Target: UPF0147 protein MMALV_00410, from Archaea

Target sequence: MADKIKQIADAMDMLAEDTSVPRNIRKGATDAKARLLDTKDAMDVRCAGAINILDDLANDPNIPLQARTLIWQIISQLETVAKGN

Starting minibinder sequence: SGPKETLTFKLQKGDDLEKMVEVIQVLDDLRQKGKINRYQARRLATFVFNSHEAVAEGAKGAVDEYLEEIKAEFPEFEISAEVDGDELTITITV

Here is the predicted structure of the unmutated complex.
Amino acid sequence: MADKIKQIADAMDMLAEDTSVPRNIRKGATDAKARLLDTKDAMDVRCAGAINILDDLANDPNIPLQARTLIWQIISQLETVAKGN
Amino acid sequence: SGPKETLTFKLQKGDDLEKMVEVIQVLDDLRQKGKINRYQARRLATFVFNSHEAVAEGAKGAVDEYLEEIKAEFPEFEISAEVDGDELTITITV
């Protein structure tokens, strides 16, 4: 599942680097990536932590619709990884 | 008992972010009407996204598994998923 984790991290990078997205959301994407890649925790714990960060970002009333869509897509991938192991 | 609302999502292999935005927008409209809460909207969205990915990857059997899981999680909703070639049709009644 290392390839899937890399794909998810790359998607988080795309969000974090999108200058059309508010700065607080870009920072949150970076934080979620760091949480996902923190190998001190089990994968399900890492995924749950990343999901919590992303879910909070998606609730921002000022979030652009495309950013919220990408966030929910990232969450869907994290849910698949968490269930797979 | 209030009036039920039915959504139909038709997705195809190759649909992109623009189609996924449409899915989110429809679910967000339901949430703002009070028909579903935020958690329900997210879970339904991820069900649609995972089912679409399964069809696009040729893993169509996974759609049946996702369907059984989401139906078990929200027995109050009427949910169906049908795969016909590359086309996925999801119907949700709330």

All structures and binding changes here are computed predictions, and none has been checked by experiment.

## Step 1: Position 28

Is the binder swap Asp28→Tyr predicted to be enhancing, neutral or detrimental for affinity?

Result: Detrimental. In the parent sequence, meaning the best design so far, Asp28 forms a salt bridge with target Arg68. The tyrosine variant cannot be placed reliably on the target, so its contacts are unknown, but losing the charge pair is a likely cost. Asp28 stays.

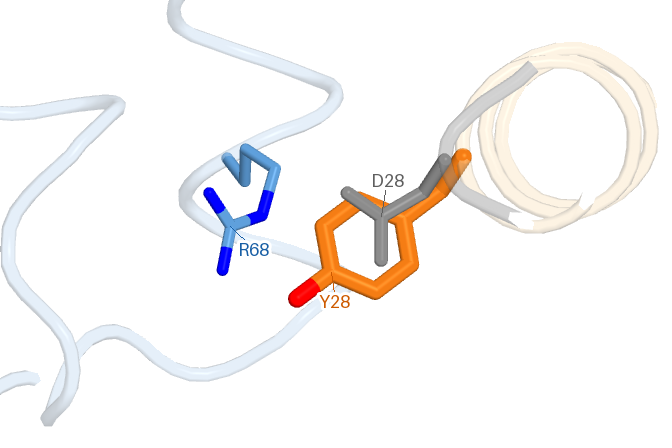
Binder Asp28→Tyr beside target Arg68, with the old side chain in gray, the new one in orange and the target residue in blue. In every panel, a dashed line is a polar contact in that particular model; a bond that most other predictions lack is treated as absent in the text.

## Step 2: Positions 21 and 42

If we swap in Val21→Ser/Arg42→Tyr, does the binder hold onto the target any differently?

Result: Yes, it is predicted to lose much of its hold. Val21, on the binder's first helix, rests against target Leu65 and Thr69. Arg42, on the second, bridges target Asp55 and Glu79 while lying against Trp72 and Ile75. No dependable complex emerges for the variant. Lost nonpolar contact and lost charge could both matter, and neither swap is kept.

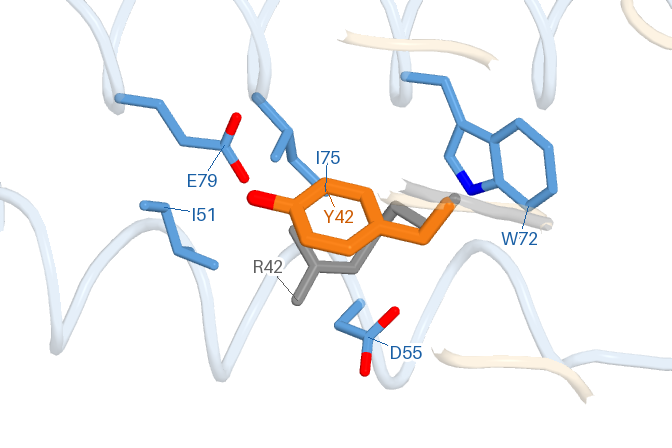
Arg42→Tyr, overlaid on the parent's pose, with target Ile51, Asp55, Trp72, Ile75 and Glu79.

## Step 3: Position 17

Does Leu17→Phe help or hurt?

Result: It helps predicted binding. Leu17, on the first helix, touches only target Thr69, whereas phenylalanine also reaches Gln66 and Leu70. The broader ring may cover this patch better, although binder Met20 loses its contact with target Gln73. Phe17 joins the parent sequence.

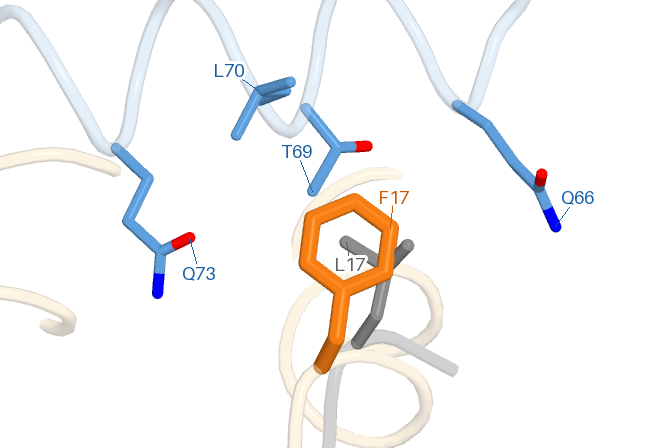
Leu17→Phe with target Gln66, Thr69, Leu70 and Gln73.

## Step 4: Position 42

What happens to binding if we go with Arg42→Met?

Result: Predicted binding gets much weaker, and the variant's placement is uncertain. Methionine is long and flexible enough to imitate arginine's packing against target Trp72 and Ile75, but it cannot form salt bridges with Asp55 and Glu79. This lone swap suggests that the charged tip matters greatly. Arg42 stays.

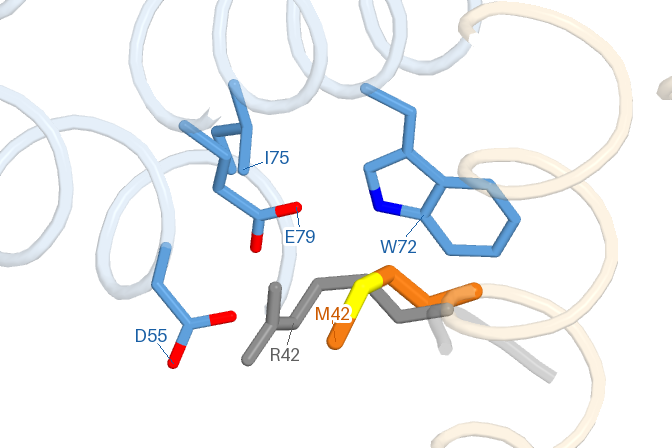
Arg42→Met with target Asp55, Trp72, Ile75 and Glu79.

## Step 5: Positions 42 and 69

How should we classify the predicted effect of Arg42→Asp/Glu69→His on affinity: enhancing, neutral or detrimental?

Result: Strongly detrimental. There is no trustworthy structure to inspect, but Asp42 would bring a negative charge near target Asp55 and Glu79, probably turning attraction into repulsion. The other swap removes the acid on the binder's third helix that pairs with target Lys83. Their shares cannot be separated, and both are dropped.

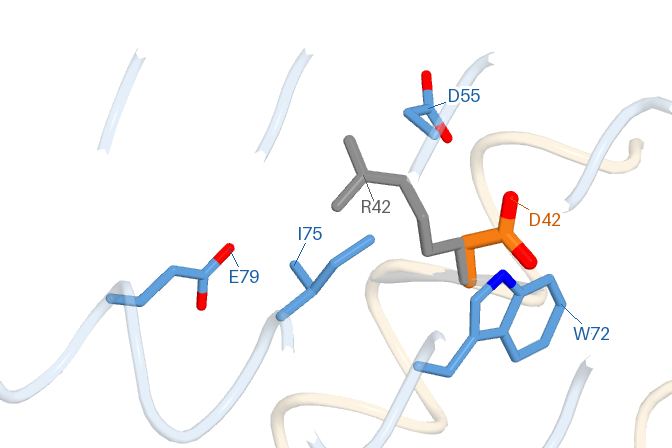
Arg42→Asp, superimposed on the parent's pose, with target Asp55, Trp72, Ile75 and Glu79.

## Step 6: Positions 24 and 69

With Ile24→Ala/Glu69→Asp, does the binder hold on any differently?

Result: Yes, it is predicted to hold on much better. Ala24, on the first helix, still touches target Thr69 and Trp72 but gives up Leu65, and the shorter Asp69 loses the steady bridge to target Lys83. Elsewhere, binder Thr46 gains contact with target Ile75 and a hydrogen bond to Glu79, while binder Phe49 loses touch with target Ser76.

Less bulk at position 24 may let the helices settle differently, but neither swap is tested alone, so the gain belongs to the pair. Both enter the parent sequence.

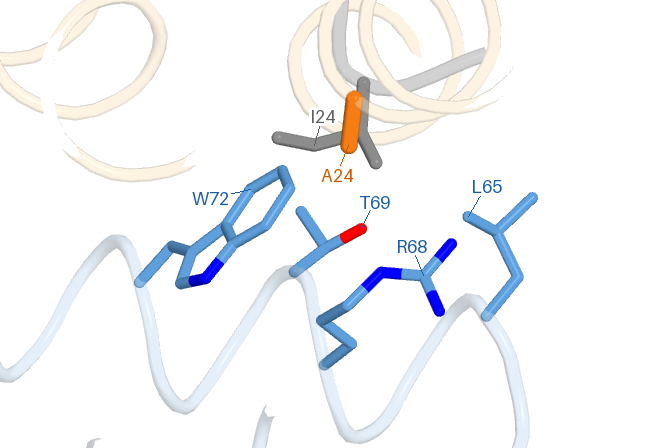
Ile24→Ala with target Leu65, Arg68, Thr69 and Trp72.

## Step 7: Position 17

Does Phe17→Ile help or hurt?

Result: It hurts modelled binding. The parent's ring lies against target Thr69 and Leu70, while isoleucine only grazes those two and Gln73. Both side chains are hydrophobic, so the shorter, branched shape may simply fit less well. Phe17 stays.

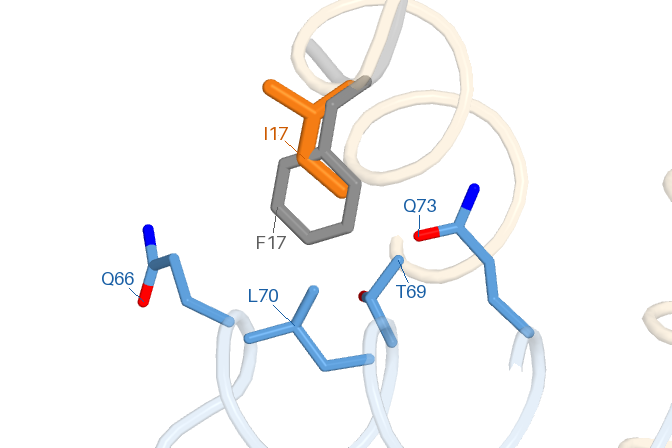
Phe17→Ile with target Gln66, Thr69, Leu70 and Gln73.

## Step 8: Positions 42 and 49

What happens to binding with Arg42→Thr/Phe49→Ala?

Result: It is predicted to get much weaker, with no reliable bound arrangement. Threonine has neither the reach nor the charge to link target Asp55 and Glu79. Alanine removes a ring on the second helix that covers target Trp72 and Gln73. Both swaps plausibly uncover Trp72, though the cost of losing Phe49 alone is unknown. Neither is kept.

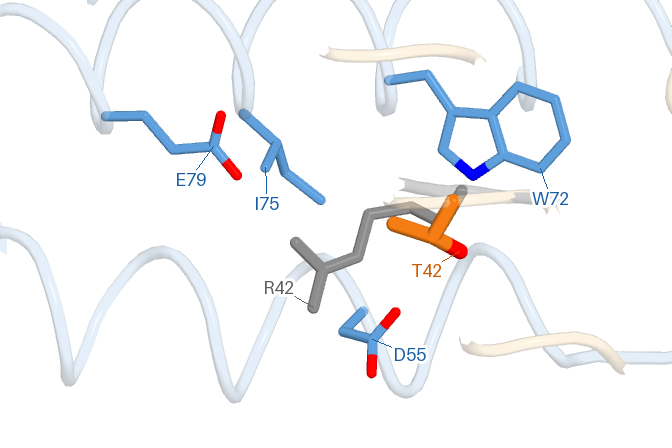
Arg42→Thr, overlaid on the parent's pose, with target Asp55, Trp72, Ile75 and Glu79.

## Step 9: Positions 41 and 43

Is Ala41→Glu/Arg43→Gly enhancing, neutral or detrimental for computed affinity?

Result: Strongly detrimental. On the parent's second helix, Ala41 sits against target Trp72 and Arg43 pairs with target Glu79. The variant's position is unresolved, leaving several possible causes. Glutamate could crowd the tryptophan with a charged group, while glycine gives up a salt bridge and tends to loosen helices. The parent sequence is unchanged.

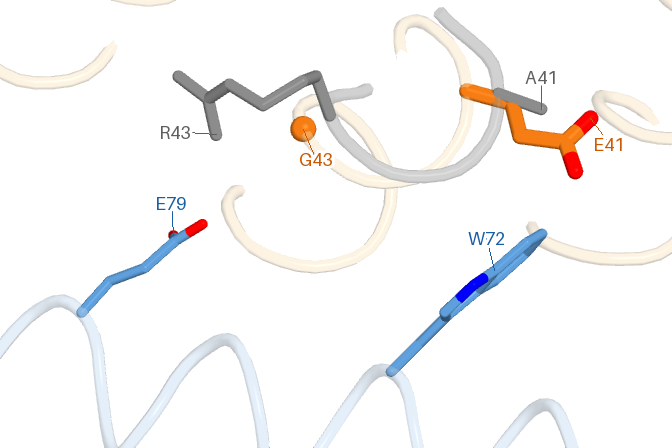
Ala41→Glu/Arg43→Gly, superimposed on the parent's pose, with target Trp72 and Glu79.

## Step 10: Position 72

If we swap in Ala72→Asp on the binder, does it hold the target any differently?

Result: Not really; the predicted hold is about the same. This position on the third helix makes no lasting contact with the target as either residue, which probably explains why the added charge matters so little. Binder Ala72 stays.

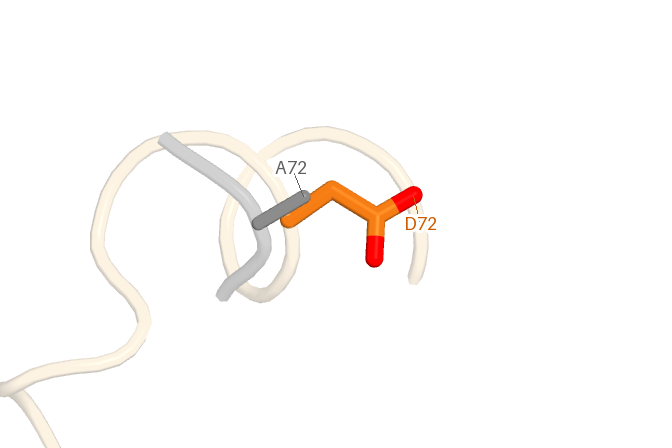
Binder Ala72→Asp, with no target residue near enough to be drawn.

## Step 11: Positions 25 and 46

Does Gln25→Asp/Thr46→Leu help or hurt?

Result: It hurts predicted binding badly. Position 25, on the first helix, touches target Leu65 either way. Thr46, on the second, contacts target Ile75 and Ser76 and hydrogen-bonds to Glu79, whereas leucine meets Trp72 and Ser76 and cannot make that bond.

Binder Arg42 also loses its links to target Ile75 and Glu79, and binder Asn50 shifts its hydrogen bond from the backbone of target Ser76 to the side chain. These changes cast suspicion on Leu46, but the pair cannot establish its role. Both swaps are dropped.

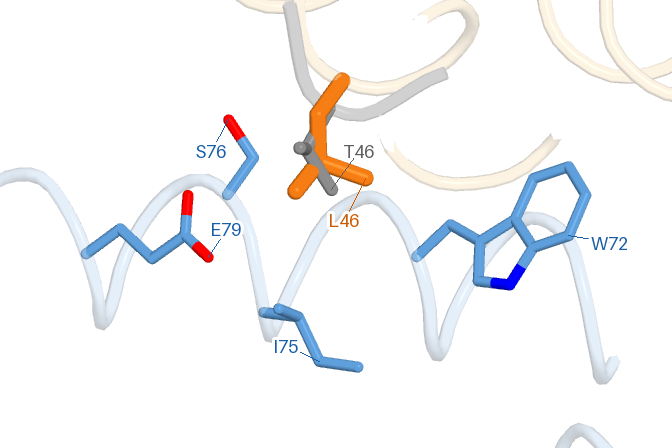
Thr46→Leu with target Trp72, Ile75, Ser76 and Glu79.

## Step 12: Position 38

What happens to binding if we go with Arg38→Tyr?

Result: It improves greatly in the prediction. In the current parent, Arg38 on the second helix touches only target Asn59. Tyrosine lies against target Asp55, Ala58, Asn59 and Trp72, and hydrogen-bonds to Asp55 and Trp72. A rigid ring with a hydroxyl that can both donate and accept hydrogen bonds seems well suited to this partly polar patch.

Binder Met20 and Phe49 also regain their contacts with target Gln73 and Ser76, respectively. Tyr38 joins the parent sequence.

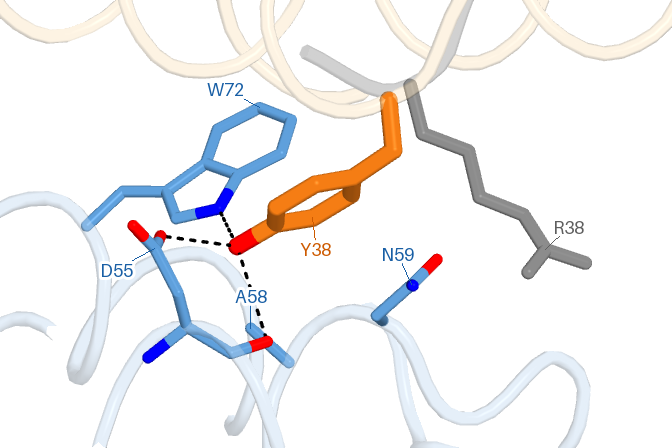
Arg38→Tyr with target Asp55, Ala58, Asn59 and Trp72.

## Step 13: Position 24

How should we classify Ala24→Ser for predicted affinity: enhancing, neutral or detrimental?

Result: Neutral. Alanine touches target Thr69 and Trp72; serine keeps the Trp72 contact and hydrogen-bonds to Thr69. The new bond may only repay the cost of taking the hydroxyl out of water. Ala24 stays.

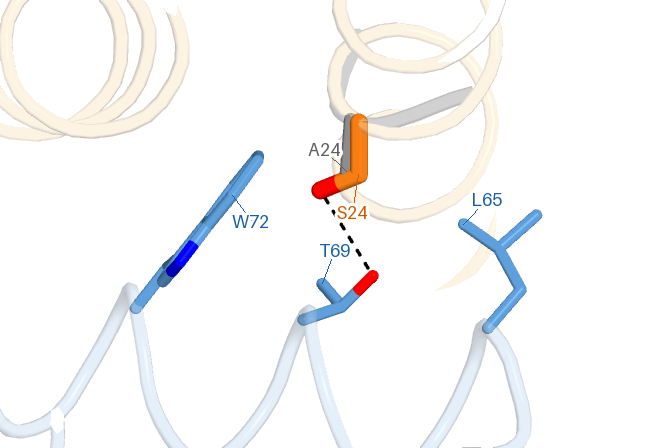
Ala24→Ser with target Leu65, Thr69 and Trp72.

## Step 14: Positions 21 and 24

Does the Val21→Gln/Ala24→Val variant hold onto the target any differently?

Result: Not really; its computed hold is much as before. Gln21 meets target Leu65 and Thr69, just as valine does. Val24 adds target Leu65 and Arg68 to alanine's contacts with Thr69 and Trp72. The extra contact brings no net gain, although opposing effects of the swaps could be cancelling. Neither is carried forward.

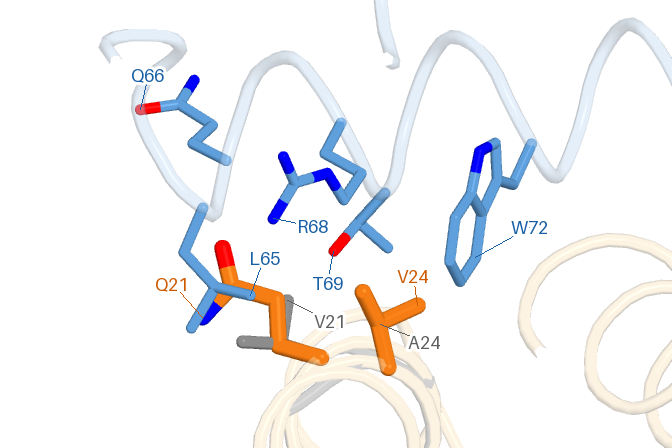
Val21→Gln/Ala24→Val with target Leu65, Gln66, Arg68, Thr69 and Trp72.

## Step 15: Position 46

Does Thr46→Leu on its own help or hurt?

Result: It hurts, with a large predicted loss. Threonine contacts target Ile75, Ser76 and Glu79 and hydrogen-bonds to Glu79; leucine touches only Trp72 and Ser76. Binder Phe49 and Asn50 stop packing against target Ser76, and the Asn50 hydrogen bond again moves from backbone to side chain.

Leucine is therefore damaging without the swap at position 25, probably because it removes a useful hydroxyl and crowds its neighbours. Thr46 stays.

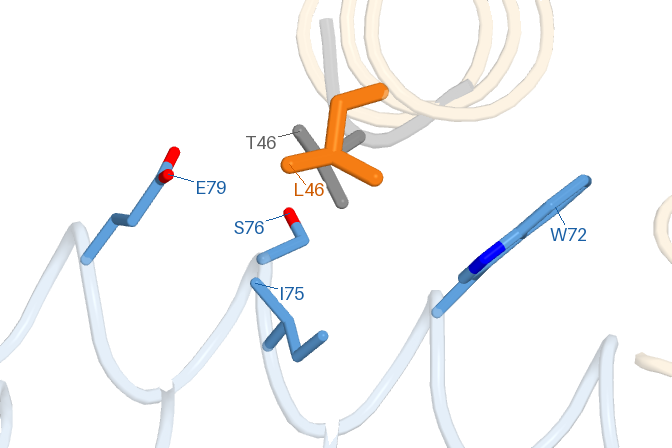
Thr46→Leu beside target Trp72, Ile75, Ser76 and Glu79.

## Step 16: Position 17

What happens to binding if we go with Phe17→Gly?

Result: Very little; predicted binding is roughly unchanged. Phe17 now touches target Thr69, Leu70 and Gln73, while glycine makes no consistent contact. The contacts do not explain why removing the ring is tolerated when leucine and isoleucine rank below it, although those comparisons involve different parents. Phe17 stays, but cannot be called essential.

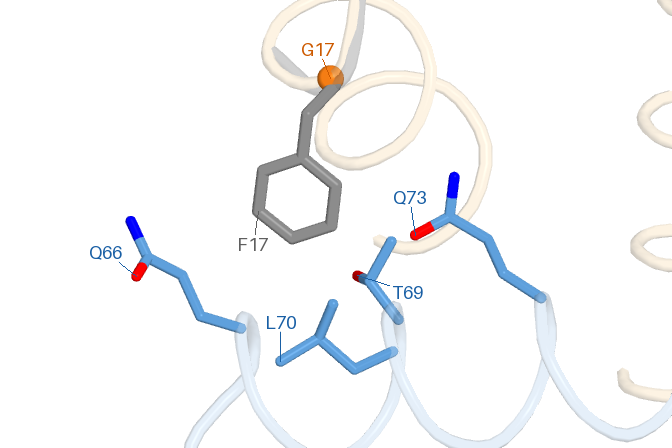
Phe17→Gly with target Gln66, Thr69, Leu70 and Gln73.

## What the predictions favor

The best design overall carries Leu17→Phe/Ile24→Ala/Arg38→Tyr/Glu69→Asp. It ranks far above the start in predicted binding, and its interface is modelled with confidence.

Final sequence: SGPKETLTFKLQKGDDFEKMVEVAQVLDDLRQKGKINYYQARRLATFVFNSHEAVAEGAKGAVDEYLEDIKAEFPEFEISAEVDGDELTITITV

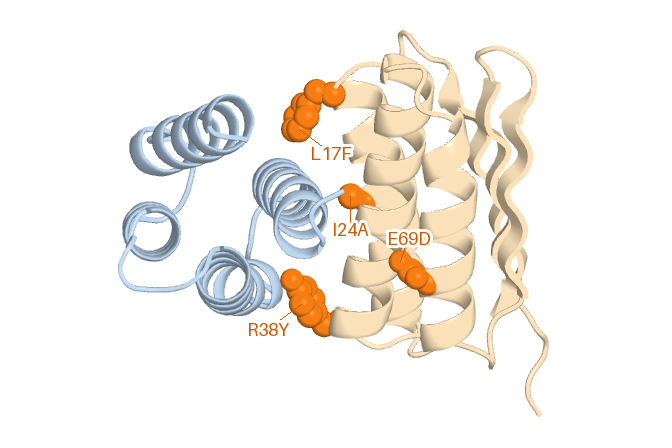
The whole final complex, with the target in pale blue, the binder in pale orange and the side chains that differ from the start as orange spheres.

The predictions favor an interface carried by the binder's second helix, which engages target Trp72 and the acids Asp55 and Glu79. The clearest preferences are a hydrogen-bonding aromatic ring at binder position 38 (tyrosine), a long positive side chain at 42 (arginine) and a small hydroxyl-bearing one at 46 (threonine). Binder Ala41, Arg43 and Phe49 look worth preserving, though the evidence comes only from paired swaps.

On the first helix, the predictions favor an acid at 28, facing target Arg68, and accept a small residue at 24, where alanine and serine fare alike. At 17, phenylalanine outranks leucine and isoleucine, yet glycine does about as well in the final background. On the third helix, Asp69 pairs with target Lys83 in the final model, but that contact varies between designs and its separate value is unknown.

The changes to avoid, by these predictions, are removing the positive charge at binder position 42, putting a bulky nonpolar residue such as leucine at 46, trading the acid at 28 for tyrosine, and combining glutamate at 41 with glycine at 43.